User: A lone tyrosine lies in a loop beside a leucine-rich helical surface on ribonuclease VapC22. What does this site want from a nanobody?

Target: MQNINNGLVLDTHVLLWSLLQPEELSEQIKHKINLAQENSQLFLSSISLWEIAILNFKKRINIYKPIKDFLNSITNINGLSIKDISPEIAAESISLMDDFHGAPADRIIVATVKCLGATLLTRDQKILNWAKLGHIKSISI

Starting nanobody: QLQLVESGGGLVQAGGSMRLSCAASRNITLYEMGWHRQAPGKQRELVAKIRGIFKSYADSVKGRFTISRDNTKNTVYLQMNSLKVEDTAVYYCAADNEESTDEYWGQGTQVTVSS

Backbone model:
């Protein structure tokens, strides 16, 4: 039985789809996100804010407003908690090296998921395959 | 300038259901959209709001009302179930532009719940 009682962490692209392209998400996934939000169990790693800033700088997304204002607005979404990189999360992100071959931001997100005991929402197949080995719970979108 | 037009209001029996629509004159993807209501003699209050897929509700309507949006139709909806007499109000669609502090409001639609 799948258990999400410790909450959902959105990876950076899932957050962006939720804000800018909701048609990329199935109704089932939208429902899971909304339920977690209602229970104050929806999380985003603070590293995702940095990733969004980089995507905007590289013109991979079009925000059409000052990036600081856009990022501030994300932190104000009701029921979404921003998780900073604690010493525990930072240390955990390094212990993934032998099993995990992701970018630094992905390591921080996955470590956040693991430290929270939460479930990760992602479309990244490498992360999904790694998670299936029992490292974390994940849901493919 | 963004224009908002509500529809779907009317008379309904307590315990019934009703769906409100808000048609926008342009793409609303970047807008925070919301429904507010004003009962006779009361202040206007937030009922529900939606930004992207992220929804929030006033405590008085949680579990009974559902906000949704269809960006391809530039439309926001409010599904109201298990209606109560105290839900009687004029319902207004509102939009907050993330590119500025501008607020936009519709003209409102009357919802009357009879016992």

Model: The structures here are predicted, and every change in binding is calculated from them rather than measured. Numbering runs sequentially along each chain, without an antibody scheme.

At the start, the nanobody's CDR2 makes most of the contacts. Its Phe54 nestles among target residues including Leu15, Leu19, Ile33, Leu42 and Ile77, while its Ile53 shares a backbone hydrogen bond with target Ser18.

User: What does Gly52→Arg do in the nanobody's CDR2?

Model: The glycine only grazes target Ser18 and Leu19. This mutant is far less likely to bind, by the model. It has no reliable predicted placement, so there are no contacts to read, though arginine may simply be too large.

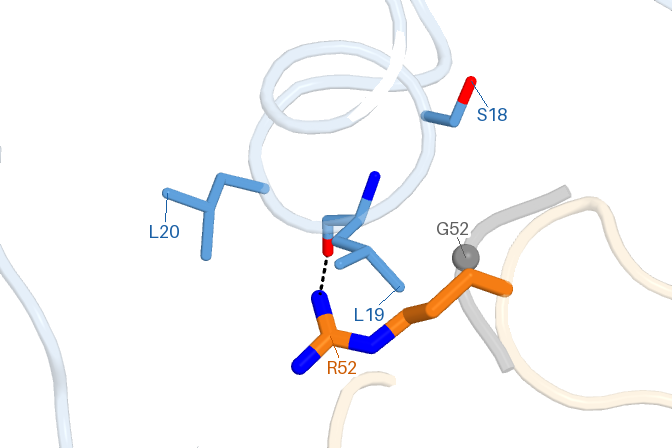
Gly52→Arg is shown with the old residue in gray, the new side chain in orange, and target Ser18, Leu19 and Leu20 in blue. The close-ups each come from a single predicted structure, whose polar contacts are dashed; the text follows the consensus of the predictions, so the two can differ.

User: And Gly52→Leu?

Model: Replacing the same glycine with leucine also comes out far behind in the prediction, again without a dependable pose. Leucine is uncharged, which suggests a problem of space or backbone shape.

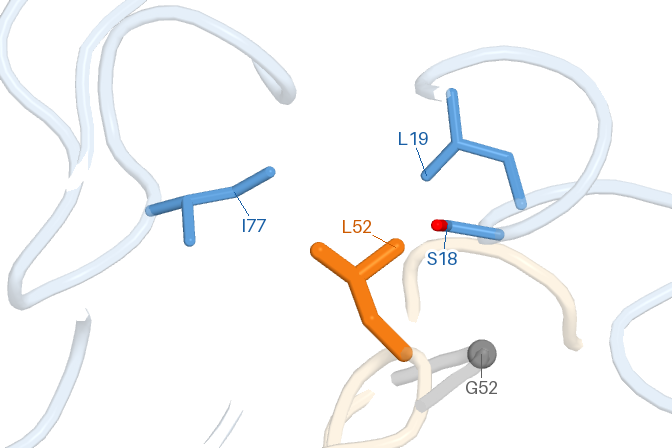
Gly52→Leu appears beside target Ser18, Leu19 and Ile77.

User: What about Leu30→Ile in CDR1?

Model: The leucine brushes target Leu20. The substitution is predicted to be harmless but no gain, so the parent, meaning the best design so far, stays. Isoleucine rests against target Tyr64, perhaps trading one modest hydrophobic contact for another.

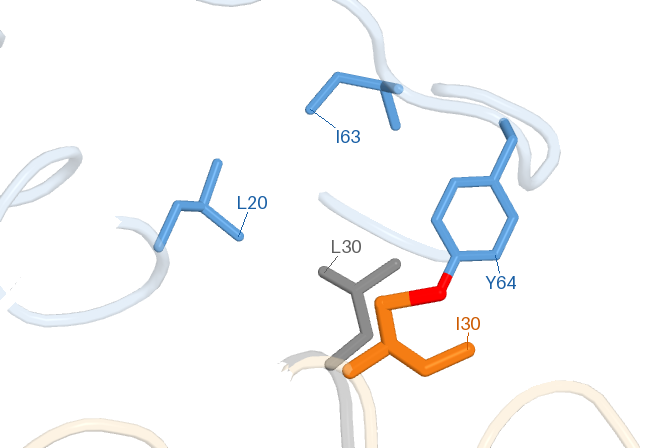
Leu30→Ile is drawn with target Leu20, Ile63 and Tyr64.

User: How does Tyr57→Gln fare?

Model: This CDR2 tyrosine has no lasting contact with the target. The mutant comes out level in the prediction and is not kept. Glutamine makes none either, which probably explains the indifference.

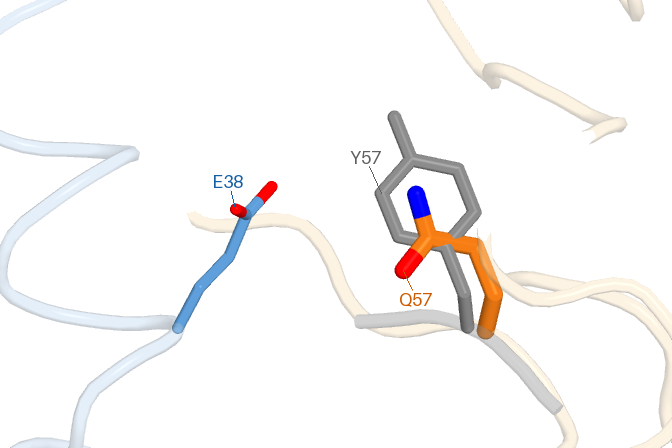
Tyr57→Gln is shown with target Glu38.

User: What happens with Glu98→Leu in CDR3?

Model: The glutamate lightly touches target Ser73. Predicted binding is about unchanged, and the parent stays. Leucine meets target Leu20, where binder Leu30 replaces Thr29, and binder Glu99 pairs its backbone with target Tyr64 and Lys65. These added contacts bring no clear advantage.

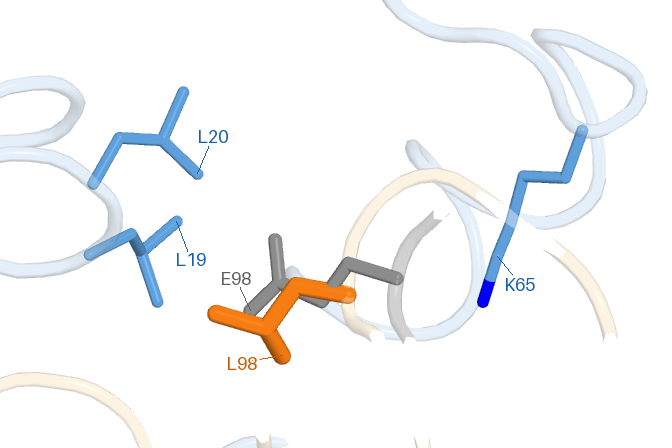
Glu98→Leu is shown near target Leu19, Leu20 and Lys65, with the old binder overlaid on the new pose.

User: And Phe54→Leu in CDR2?

Model: The ring occupies the largely hydrophobic pocket around target Leu15, Leu19, Ile33 and Ile77. The substitution is predicted to impair binding. Leucine still reaches target Ser18, Leu19, Gln37 and Ile77, but loses Leu10, Leu15, Ile33 and Leu42. It likely underfills the pocket, and gains elsewhere, including a salt bridge from binder Asp96 to target Lys65, do not compensate.

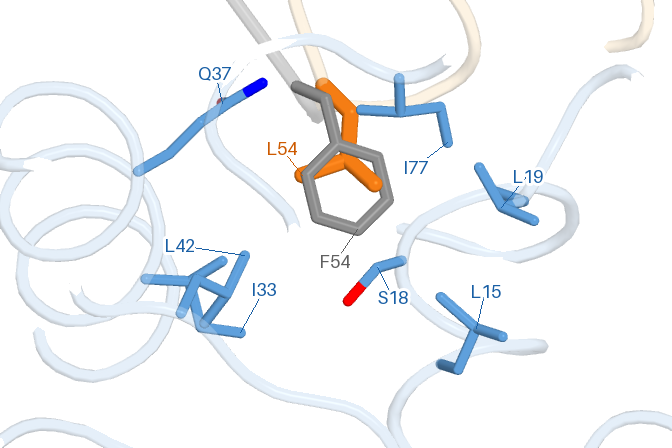
Phe54→Leu appears among target Leu15, Ser18, Leu19, Ile33, Gln37, Leu42 and Ile77.

User: What does Arg51→Ile do?

Model: This CDR2 arginine lies against target Leu19 and hydrogen-bonds to Ser73. The mutant is about as likely to bind as the parent, by the model, and is set aside. Isoleucine touches target Ile77 instead, and binder Glu98 gains a salt bridge with target Lys65, so gains and losses may cancel.

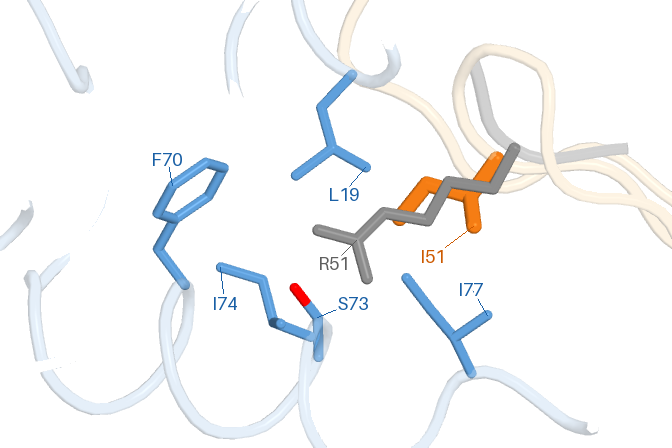
Arg51→Ile is drawn with target Leu19, Phe70, Ser73, Ile74 and Ile77.

User: What about Gly52→Asn?

Model: The glycine sits at the edge of target Ser18 and Leu19. This mutant comes out behind in the prediction. Asparagine hydrogen-bonds to the backbone of target Leu19 and touches Pro22, but binder Ile53 loses its backbone bond to target Ser18, plausibly the more valuable interaction.

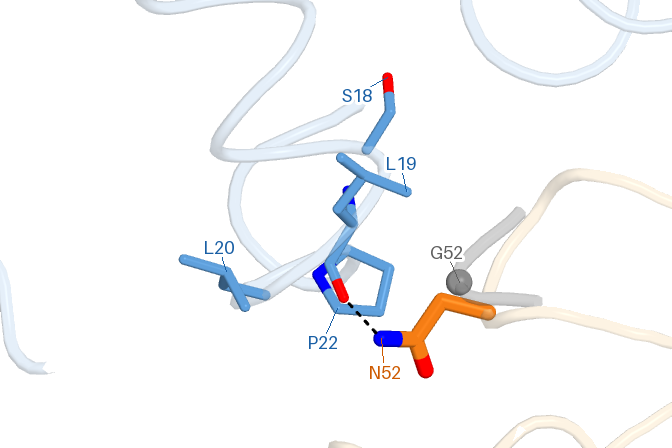
Gly52→Asn appears beside target Ser18, Leu19, Leu20 and Pro22.

User: And Glu99→Val in CDR3?

Model: The glutamate just skims target Lys65. The substitution is predicted to improve binding, and this mutant becomes the parent. Valine contacts target Leu20 and Ile63, and its backbone pairs with Tyr64 and Lys65. In CDR1, Thr29 shifts to target Pro22 while binder Leu30 settles on target Leu20. A hydrophobic, beta-branched residue favors an extended backbone, which probably suits pairing along this target loop.

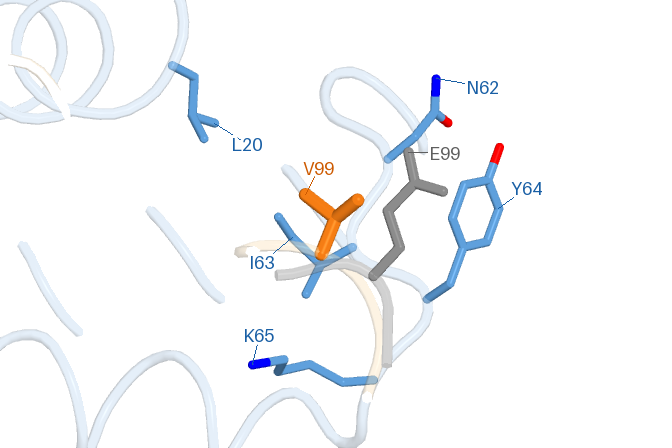
Glu99→Val is shown with target Leu20, Asn62, Ile63, Tyr64 and Lys65, the old binder superimposed on the new pose.

User: How does Lys55→Ser fare on that parent?

Model: This CDR2 lysine hydrogen-bonds through its backbone to target Gln37. The substitution is predicted to be very harmful. Serine keeps that bond, but the CDR1 contacts revert and binder Arg51 loses a bond to the backbone of target Ser73. The effect may be indirect, since the local contacts do not explain its size.

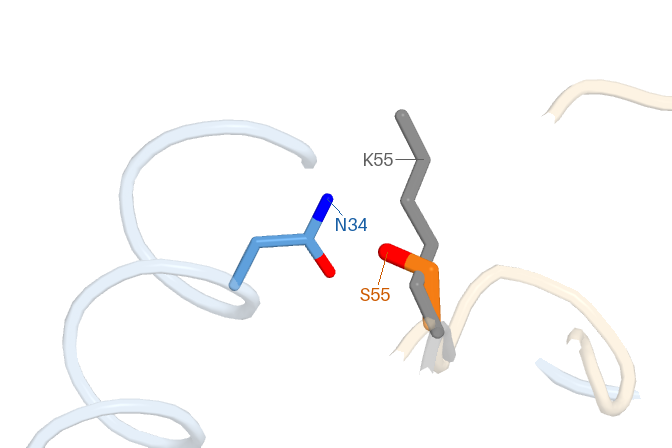
Lys55→Ser is drawn with target Asn34.

User: What happens with Thr29→Trp in CDR1?

Model: The threonine rests on target Pro22. The mutant is much less likely to bind, by the model. Tryptophan spreads over target Leu20, Gln21 and Pro22, but binder Leu30 and Arg51 lose contacts, and Val99 loses its backbone bond to target Tyr64. The bulky ring seems to push other parts of the interface out of place.

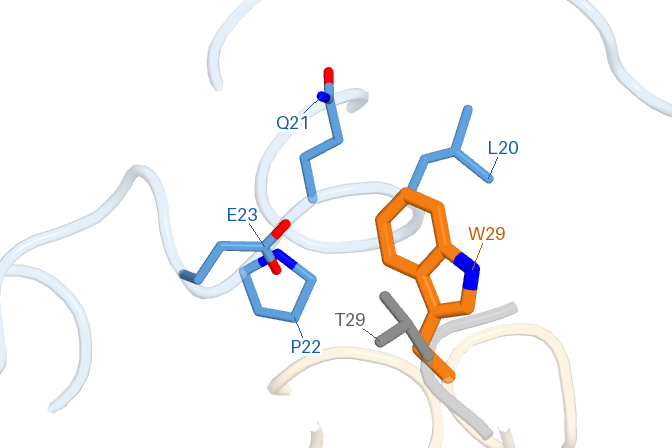
Thr29→Trp appears with target Leu20, Gln21, Pro22 and Glu23.

User: And Asn97→Asp in CDR3?

Model: The asparagine makes only glancing contact with target Lys65. This mutant falls far behind in the prediction. Aspartate finds no stable partner, even in that lysine, and binder Thr29, Leu30 and Arg51 all lose packing. The new charge may alter how CDR3 sits, though the contacts leave the cause open.

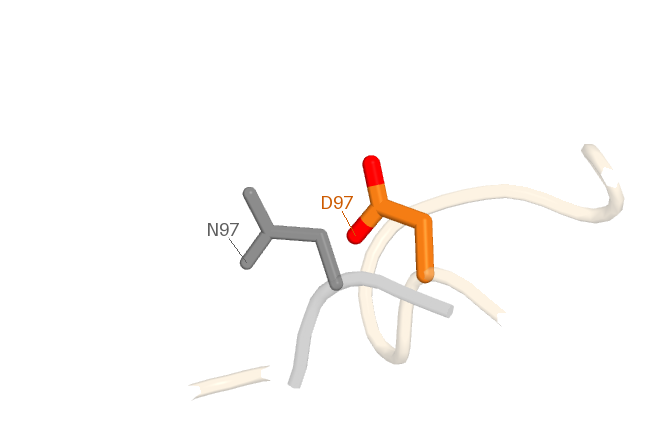
Asn97→Asp is shown with no target residue near enough to draw.

User: What does Glu98→Ile do?

Model: In this parent, the glutamate lies against target Leu20 and bonds through its backbone to Lys65. The substitution is predicted to be helpful and is carried forward with Val99. Isoleucine keeps both contacts and adds target Phe70, a hydrophobic setting that likely suits it better than a carboxylate. Leucine makes no difference here in the earlier parent, so branching, the neighboring Val99, or both may matter.

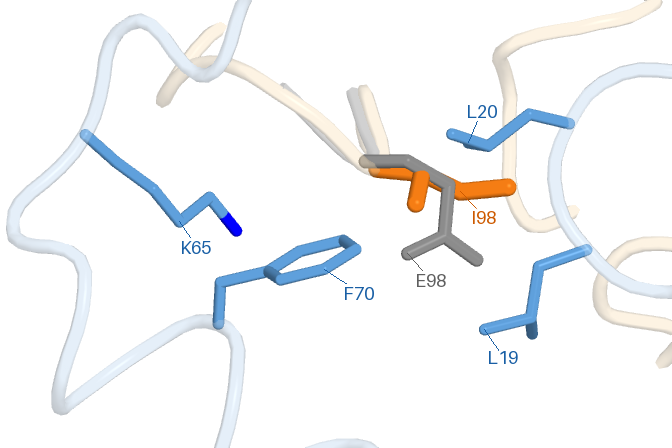
Glu98→Ile is drawn with target Leu19, Leu20, Lys65 and Phe70.

User: What about Gly52→Val?

Model: The glycine still only brushes target Ser18 and Leu19. Valine is predicted to impair binding severely. It presses on both and on target Pro22, but binder Ile53 loses its backbone bond to target Ser18, and binder Phe54 leaves target Leu15. A side chain here appears to pry CDR2 from its seat.

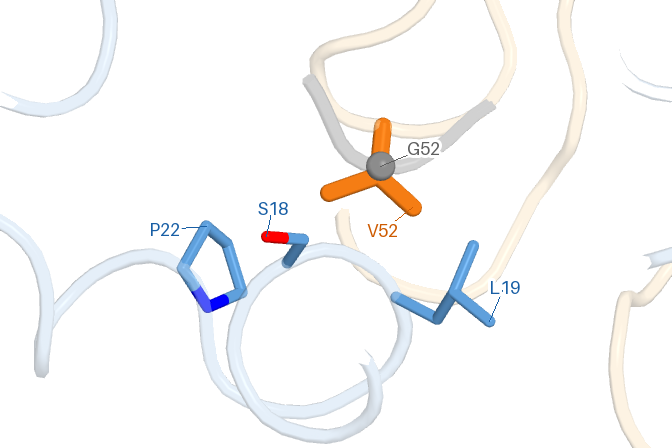
Gly52→Val appears beside target Ser18, Leu19 and Pro22.

User: And Arg51→Gln?

Model: The arginine now touches target Leu19 and Ser73, with hydrogen bonds to the serine. The substitution is predicted to be neutral, so the parent stays. Glutamine retains only target Leu19, which binder Ile98 also reaches, while binder Ser100 loses a bond to target Lys65. Arginine's hydrogen bonds apparently add little net benefit.

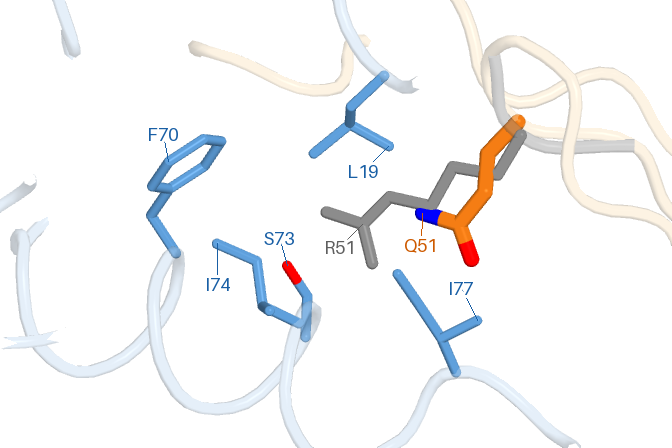
Arg51→Gln is shown with target Leu19, Phe70, Ser73, Ile74 and Ile77.

User: How does Gly52→Asp fare?

Model: The glycine has its usual faint contact with target Ser18 and Leu19. This mutant is far less likely to bind, by the model. Aspartate touches target Pro22, and binder Ile53 and Phe54 lose the same contacts as with valine, again pointing to crowding or backbone strain.

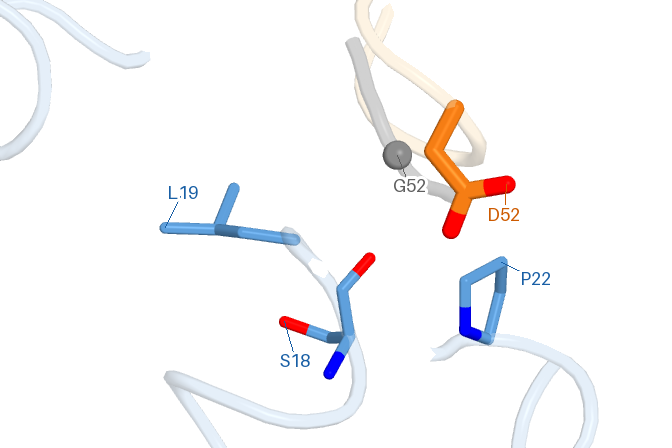
Gly52→Asp is drawn with target Ser18, Leu19 and Pro22.

User: What happens with Arg51→Met?

Model: The arginine leans on target Leu19 and hydrogen-bonds to Ser73. The mutant comes out ahead in the prediction and becomes the parent. Methionine spans target Leu19, Ser73 and Ile77, and binder Asn97 gains a backbone hydrogen bond to target Lys65. A flexible, nonpolar chain probably fits this patch well, whereas isoleucine and glutamine each reach only part of it.

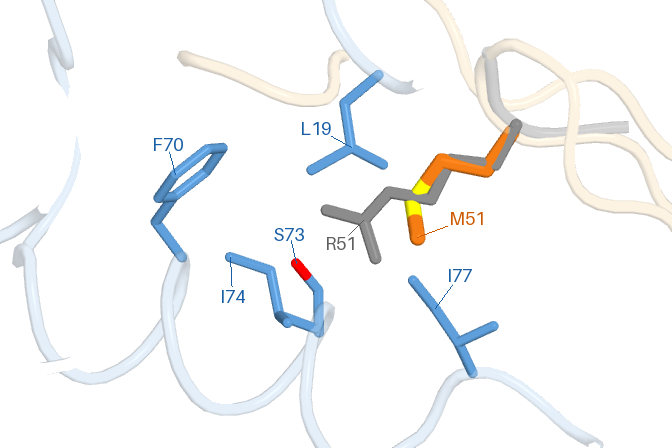
Arg51→Met appears with target Leu19, Phe70, Ser73, Ile74 and Ile77.

User: Which design is best overall?

Model: The one combining Glu99→Val, Glu98→Ile and Arg51→Met. It comes out far ahead of the start in the prediction, with a confidently modelled interface.

Its sequence: QLQLVESGGGLVQAGGSMRLSCAASRNITLYEMGWHRQAPGKQRELVAKIMGIFKSYADSVKGRFTISRDNTKNTVYLQMNSLKVEDTAVYYCAADNIVSTDEYWGQGTQVTVSS

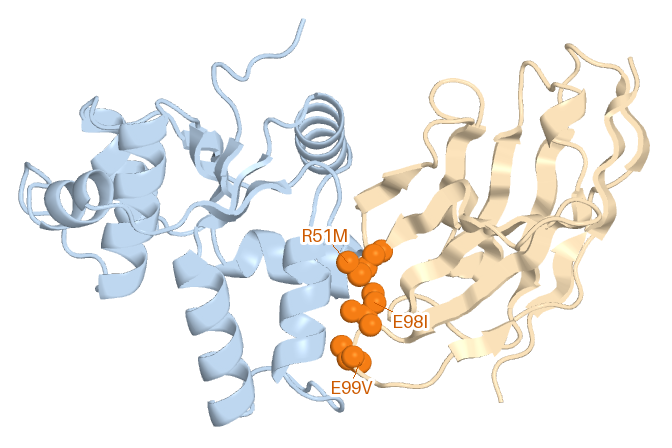
The whole final complex shows the target in pale blue and the binder in pale orange, with the substituted Met51, Ile98 and Val99 side chains as orange spheres.

User: So what does this target want from a binder?

Model: The predictions favor hydrophobic packing held in place by backbone hydrogen bonds. In CDR2, that means aromatic Phe54 filling the pocket, Ile53 bonded to target Ser18, glycine at binder position 52, and flexible Met51 reaching across target Leu19 and Ile77. In CDR3, they favor beta-branched, nonpolar Ile98 and Val99 over glutamates, covering target Phe70 and Ile63 while the backbone pairs with target Tyr64 and Lys65.

Binder positions 30 and 57 tolerate the substitutions tried. The predictions disfavor every tested replacement of binder Gly52, along with leucine at 54, tryptophan at 29, serine at 55 and aspartate at 97. Extra contact at one spot is not expected to help when it costs the backbone pairing of either CDR2 or CDR3.